Interviewer: The target is a BLUF domain-containing protein, and the site is mostly helical, with greasy side chains set among charged and polar ones. How does a nanobody cover the first kind without stranding the second?

Target: MMFLGLTYISHSKRKLTEDMRMQLMRECQVRNAHNDVSGLLLYQEGYFLQYIEGQPDMIRMVFQRIMQDTRHENVELISEEVLMQRRFPLWTMFFRDYDFVYPHIRQDYAELTSLAKVIEALENEPNLQKTMFDFLKNTHDQDS

Starting nanobody: EVQLVESGGGLVQAGGSLRLSCVASGIFASLLFMAWYRQPPGNERDWVATIFGSLTDYADSVKGRFTVSRDNAKNTLYLQMNSLEPEDTATYYCWDRLIRIWGQGTLVTVSS

Here is the predicted structure of the unmutated complex.
């Protein structure tokens, strides 16, 4: 069985509130569950990095719906890859919001543990690892 | 509680070498997304190097002279600094990008 993996970056049209970002995440998780899609969604400073994988026709349909979503703009396809197996078969949608900061920074250790597992899985995926690294490193100097 | 503790700083002559350590303590010491920064006297912190999983990246001023590495068994991040120059004099800090905490810093002084 052959799968399709897509990676893209987009910019939110407005500064999304925390509630709006959580709603977007829940909608993506429901959509992905219905379409047998797995993937990752990262949000940082008004930008999204998303990777989706699954059946080719389903992935193309999901991407077209994303292109029509009014919550973001300037969608840039980074890569399209044919896969013999899924990279993240256990993750309907891993979501990380890098703008979110609780007053008690370490209260969500379960999410931090999950992010560590995703980063470890990327060690066998050099192209996706590089894409995720480049996305995240563009803002690391701004946190000082 | 998670803490990062740098060590290995000191006085070294130009051309010398030094290895800094950053020991992470606490339950989430994964060291998967870490960085080194330095603050020269009277200046702002400057980025030095980043490690993300198996990927590394370096500031142009240290590329080829400095190497970042990780020993997961010891929960320790290293910065190997070779061919040191007086301009490398600074307080060096490690930064955990996943949990967004800084270490306390370790002073490196390079004399001519």
């Amino acid at each position: 069985m052959m799968f399709l993996g897509l990676t893209y970056i987009s910019h939110s049209k407005r500064k999304l509130t925390e509630d709006m970002r959580m709603q977007l995440m829940r909608e993506c998780q429901v959509r992905n569950a219905h379409n047998d899609v797995s993937g990752l969604l990262l949000y940082q400073e008004g930008y999204f990095l998303q990777y989706i994988e699954g059946q080719p026709d389903m992935i193309r349909m999901v991407f077209q719906r994303i292109m029509q979503d009014t919550r973001h703009e300037n969608v840039e396809l980074i890569s399209e890859e044919v896969l013999m197996q899924r990279r993240f078969p256990l993750w309907t949608m891993f979501f990380r919001d890098y703008d979110f900061v609780y007053p008690h920074i370490r209260q969500d250790y379960a999410e931090l543990t999950s992010l560590a597992k995703v980063i470890e899985a990327l060690e066998n995926e050099p192209n996706l690892q590089k894409t995720m690294f480049d996305f995240l490193k563009n803002t690391h100097d701004q946190d000082s | 509680e998670v803490q990062l503790v740098e060590s290995g700083g000191g006085l070294v002559q130009a051309g010398g070498s030094l290895r800094l350590s950053c020991v992470a303590s606490g339950i989430f010491a994964s060291l998967l997304f870490m960085a080194w920064y330095r603050q020269p006297p009277g200046n702002e912190r400057d980025w030095v190097a980043t490690i993300f999983g198996s990927l590394t990246d370096y500031a142009d001023s240290v590329k080829g002279r400095f190497t970042v590495s990780r020993d997961n068994a010891k929960n320790t991040l290293y910065l190997q600094m070779n061919s040191l120059e007086p301009e490398d004099t600074a307080t060096y800090y490690c930064w955990d990008r996943l949990i967004r905490i800084w270490g306390q810093g370790t002073l490196v002084t390079v004399s001519s």

Designer: We can explore that through mutants, each compared with the reference, the best design so far. Every structure and effect on binding here is a computational judgment, not a measurement. Numbering runs sequentially along each chain, not by an antibody scheme.

Interviewer: Take F52L+S54N, in CDR2. The binder's Phe52 lies against the target's Ile119, Gln129, Met132, Phe133 and Leu136, and its Ser54 hydrogen-bonds to Gln129. How does the mutant stack up?

Designer: Far behind in predicted binding, with no reliable pose. Losing the ring may matter, but the two changes can't be separated here.

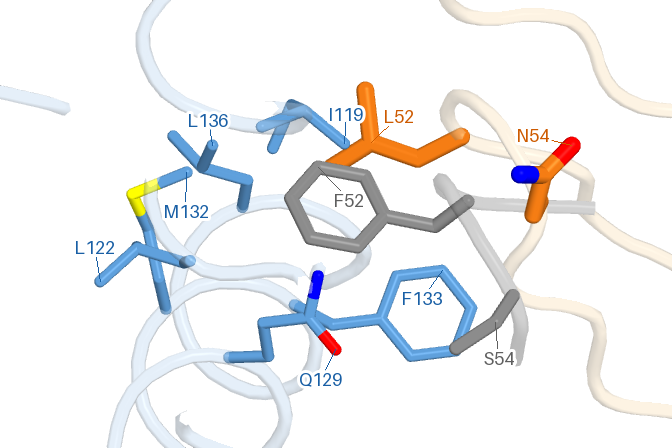
F52L+S54N near target Ile119, Gln129, Met132 and Phe133, with old side chains gray, new ones orange and target residues blue. The close-ups each come from a single predicted structure, whose polar contacts are dashed; the discussion ignores those that don't recur across predictions.

Interviewer: Does S54H, replacing that serine and its bond to target Gln129, sacrifice binding strength?

Designer: Yes, predicted strength drops, and the pose is uncertain. Histidine may be too bulky to bond where a small hydroxyl does.

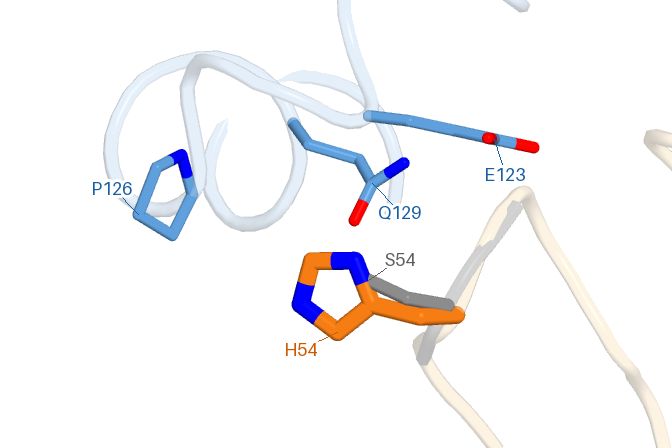
S54H with target Glu123, Pro126 and Gln129.

Interviewer: In CDR1, Phe28 rests on target Tyr109. Does F28I strengthen binding?

Designer: No, predicted binding stays about the same. Isoleucine keeps Tyr109 and adds target Leu112, so a nonpolar side chain seems sufficient without a ring.

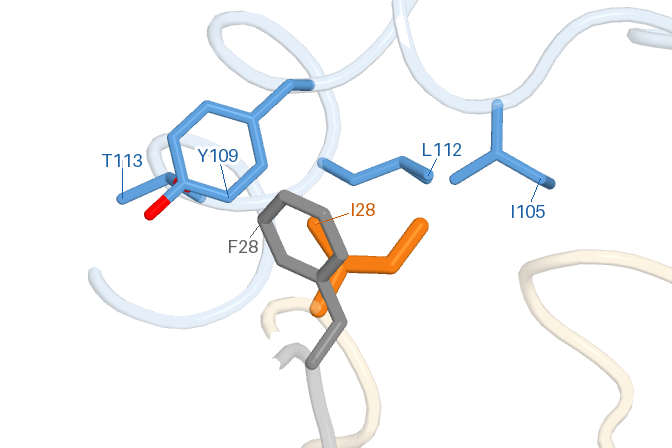
F28I with target Tyr109 and Leu112.

Interviewer: F52D puts a carboxylate where the ring meets target Met132, Phe133 and their neighbors. Where does it stand?

Designer: Far behind the reference in predicted binding, without a dependable pose. Burying a charge among those greasy residues is probably costly.

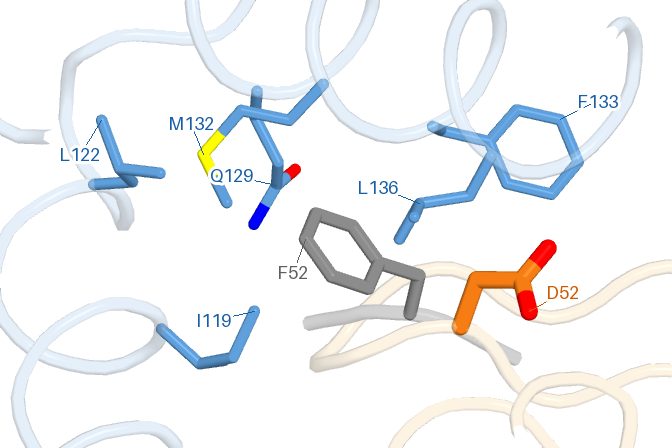
F52D with target Ile119, Met132, Phe133 and Leu136.

Interviewer: The binder's Gly53 only grazes target Ile119 and Glu123. Does G53R cost any strength?

Designer: Yes, a great deal in the prediction, and no convincing pose emerges. Despite the nearby glutamate, arginine may lack room, or the loop may need glycine's flexibility.

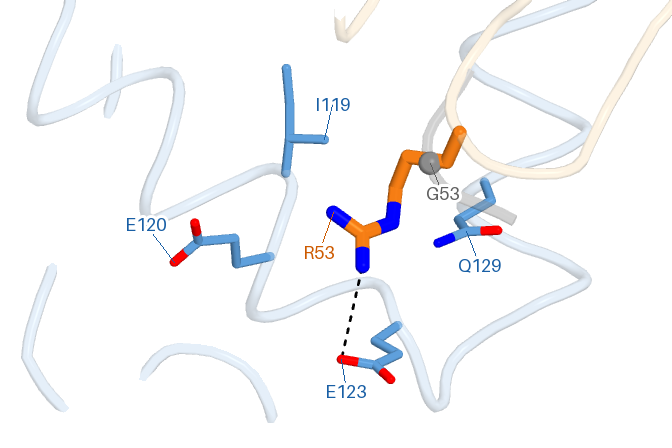
G53R with target Ile119, Glu120 and Glu123.

Interviewer: The binder's Leu55 covers target Gln129, Lys130 and Phe133. Does L55T tighten binding?

Designer: No, computed binding gets much weaker, and the placement is unreliable. Threonine is shorter and more polar, so it probably covers Phe133 poorly.

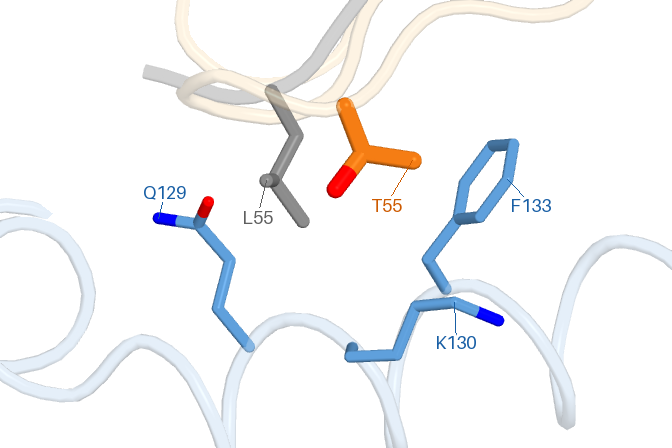
L55T with target Gln129, Lys130 and Phe133.

Interviewer: F52S trades the ring beside target Met132 and Phe133 for a small hydroxyl. How does it compare?

Designer: It's predicted to fall far behind, with no settled pose. Serine adds no charge, which suggests that losing the nonpolar bulk is damaging in itself.

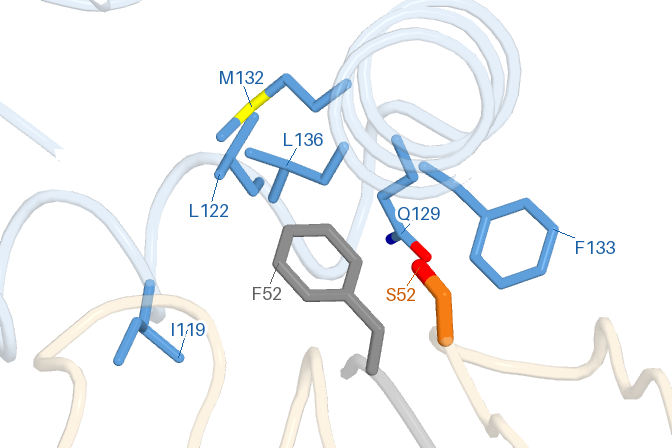
F52S with target Ile119, Met132, Phe133 and Leu136.

Interviewer: In L32F+L55I, CDR1's Leu32 starts against target Ala116, Ile119 and Glu120, and Leu55 against Gln129, Lys130 and Phe133. Is strength sacrificed?

Designer: No, predicted strength improves, and this becomes the reference. Phe32 touches target Ile119, Leu122 and Gln129, while Ile55 keeps leucine's partners. The binder's Ser54 gains a backbone hydrogen bond to Gln129, though its Phe52 leaves Ile119 and its Ile99 loses target Leu112. The larger ring may bridge the helices better, but neither change can take the credit alone.

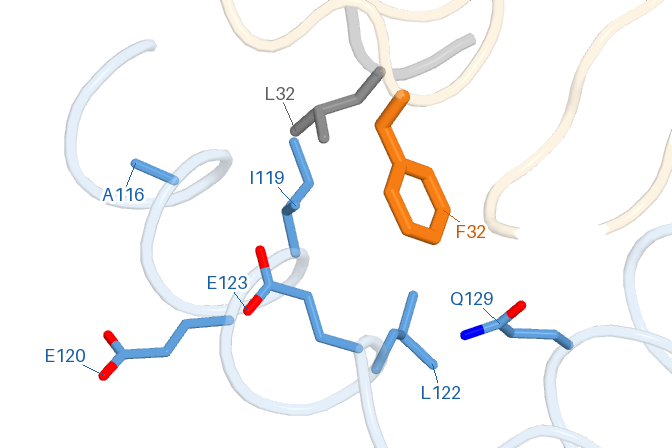
L32F with target Ala116, Ile119, Leu122 and Gln129.

Interviewer: The binder's Phe52 now contacts target Gln129, Met132 and Phe133. Does F52H strengthen binding?

Designer: No, modelled binding is much weaker and the pose doubtful. Histidine keeps a flat ring, but apparently one too small or polar for this patch.

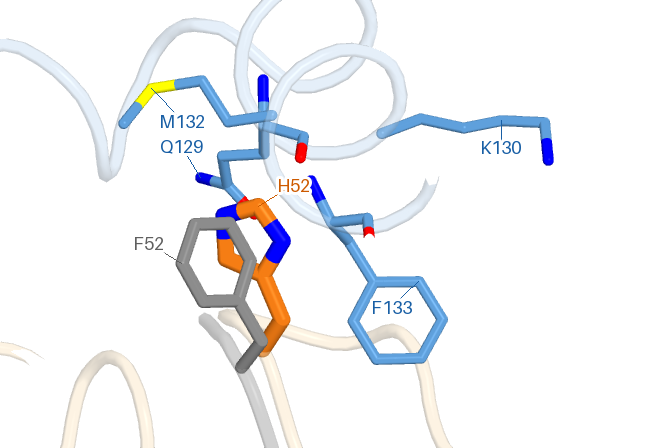
F52H with target Gln129, Met132 and Phe133.

Interviewer: F52M+I99R changes that same phenylalanine and CDR3's Ile99, which brushes target Ile105, Gln107, Leu112 and Leu115. How does it stack up?

Designer: Far behind in predicted binding, with no trustworthy pose. Methionine lacks the flat face, and arginine brings charge to mostly nonpolar surroundings. Either could be responsible.

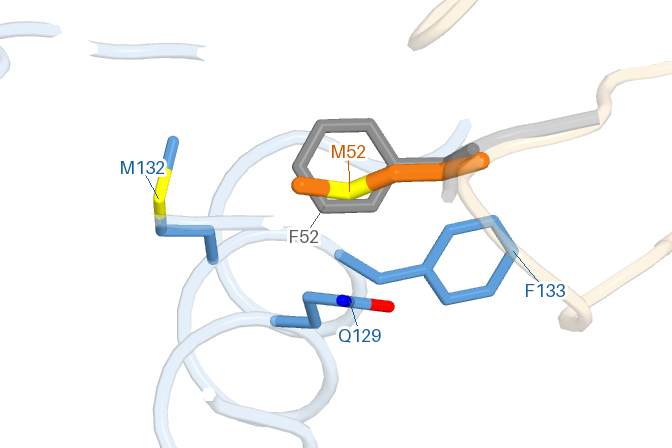
F52M with target Gln129, Met132 and Phe133.

Interviewer: The binder's Thr50 also touches target Phe133. Does T50Y give up strength?

Designer: Yes, predicted strength falls. Tyr50 still meets Phe133, and the binder's Phe33 joins it. The binder's Ile99 regains target Leu112 and its Arg97 bonds to target Gln44, but Ser54 loses a hydrogen bond to Gln129. The bulkier residue may shift CDR2, so added contacts needn't mean a better fit.

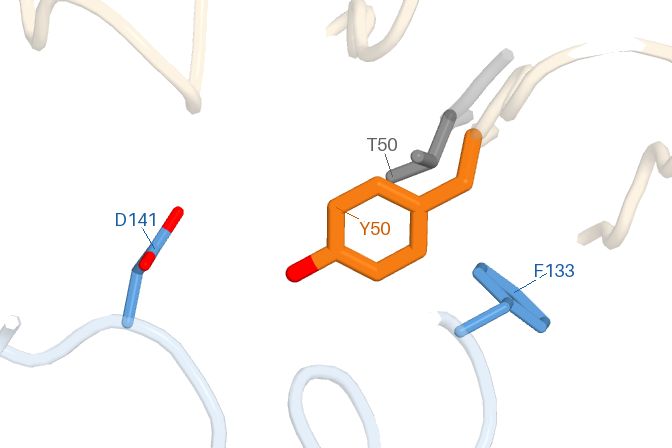
T50Y with target Phe133 and Asp141.

Interviewer: CDR3's Ile101 leans on target Ile105. Does I101V improve binding?

Designer: No, it's expected to stay about the same. Valine only skims target Ile105 and Gln107, while the binder's Arg97 gains a hydrogen bond to target Gln44. The missing methyl seems to matter little, and the reference keeps isoleucine.

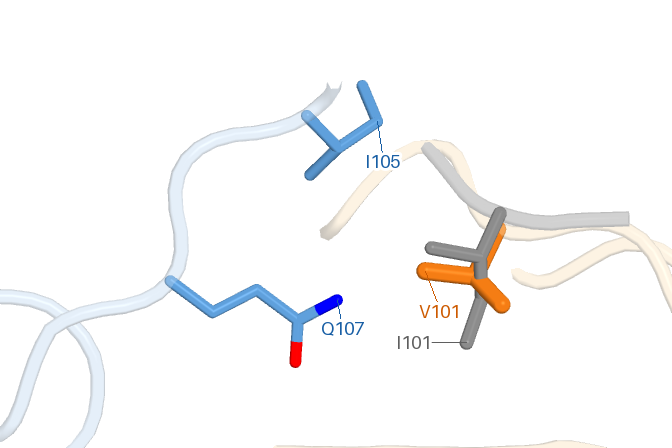
I101V with target Ile105 and Gln107.

Interviewer: The binder's Arg100 hydrogen-bonds to the backbone of target Asp97 and Phe100. Where does R100K stand?

Designer: Roughly level in predicted binding, so the reference stays. Lysine keeps only the Asp97 bond, suggesting the other contributes little.

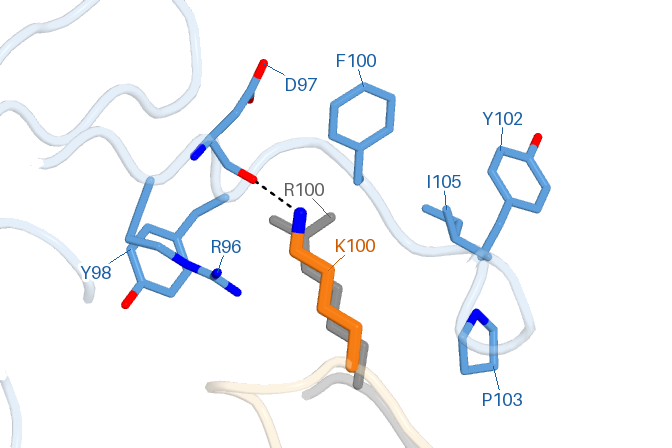
R100K with target Asp97 and Phe100.

Interviewer: R100Y replaces the same backbone-binding arginine with an aromatic residue. Does that sacrifice strength?

Designer: No, predicted strength improves greatly, making this the reference. Tyr100 hydrogen-bonds to target Arg96 and nestles against target Val101 and Tyr102. The binder's Phe28 also gains target Thr113, and its Ile101 gains target Arg106. This loop probably suits a ring with a polar tip better than a flexible cation, especially beside Arg96's positive charge.

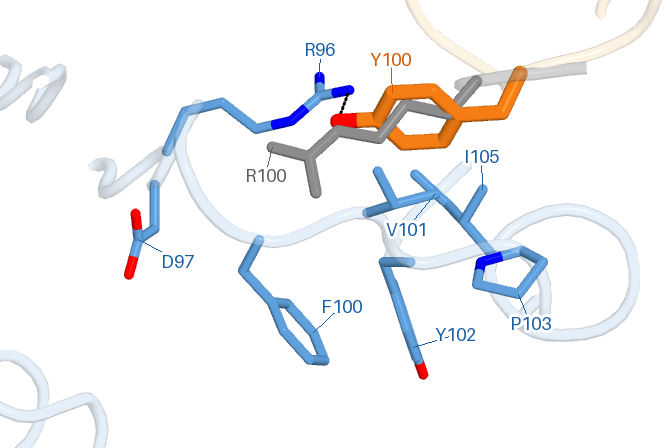
R100Y with target Arg96, Val101 and Tyr102.

Interviewer: In F28L+F52K, Phe28 starts on target Tyr109, Leu112 and Thr113, and Phe52 on Gln129, Met132 and Phe133. Is binding strengthened?

Designer: No, it's predicted to be much weaker, with no credible pose. Given the earlier results at both positions, lysine in the greasy patch is the likelier cause, though it isn't isolated.

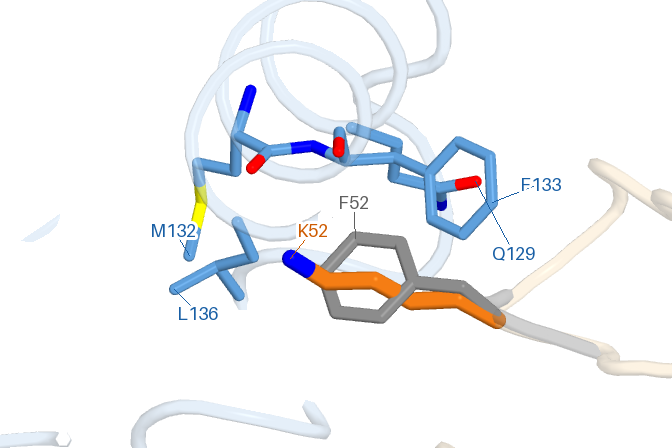
F52K laid onto the earlier design's pose, with target Gln129, Met132, Phe133 and Leu136.

Interviewer: CDR3's Arg97 makes only glancing contact with target Gln44, Arg96 and Tyr98. How does R97E compare?

Designer: It comes out ahead in predicted binding and becomes the reference. Glu97 merely brushes target Arg96, but the binder's Tyr100 gains target Ile105, and its framework Arg70 forms a salt bridge with target Glu123. Relief of repulsion near Arg96 is plausible, though Glu97's own contacts don't explain the gain.

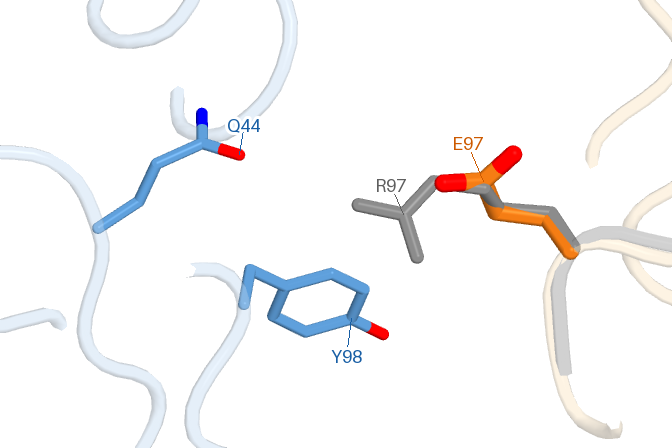
R97E with target Gln44 and Tyr98.

Interviewer: Which design is best overall?

Designer: That one, carrying L32F+L55I+R97E+R100Y. Its interface is confidently modelled, and its predicted binding is far better than the starting design's.

Final nanobody: EVQLVESGGGLVQAGGSLRLSCVASGIFASLFFMAWYRQPPGNERDWVATIFGSITDYADSVKGRFTVSRDNAKNTLYLQMNSLEPEDTATYYCWDELIYIWGQGTLVTVSS

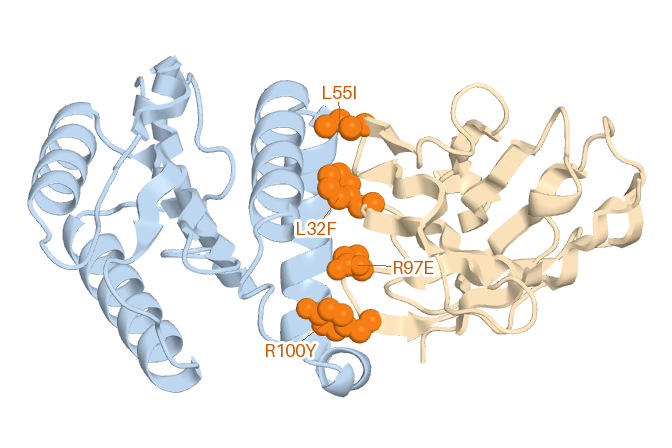
The whole final complex, with the target pale blue, the binder pale orange and side chains that differ from the start as orange spheres.

Interviewer: So what does this target want from a binder?

Designer: The predictions favor nonpolar cover for its helices, with polar links alongside. Around target Met132 and Phe133, they favor the binder's Phe52, since every mutant replacing it fares far worse, along with leucine or isoleucine at 55. The binder's Phe32 and Leu98 cover target Ile119, while position 28 accepts phenylalanine or isoleucine against target Tyr109. The binder's Ser54, Asp57 and Arg70 pair with target Gln129, Lys137 and Glu123, respectively.

Near target Arg96, the predictions favor tyrosine at binder position 100 and glutamate at 97 over arginines. They argue against polar or charged residues at 52, threonine at 55, and bulky replacements for the binder's Thr50, Gly53 and Ser54.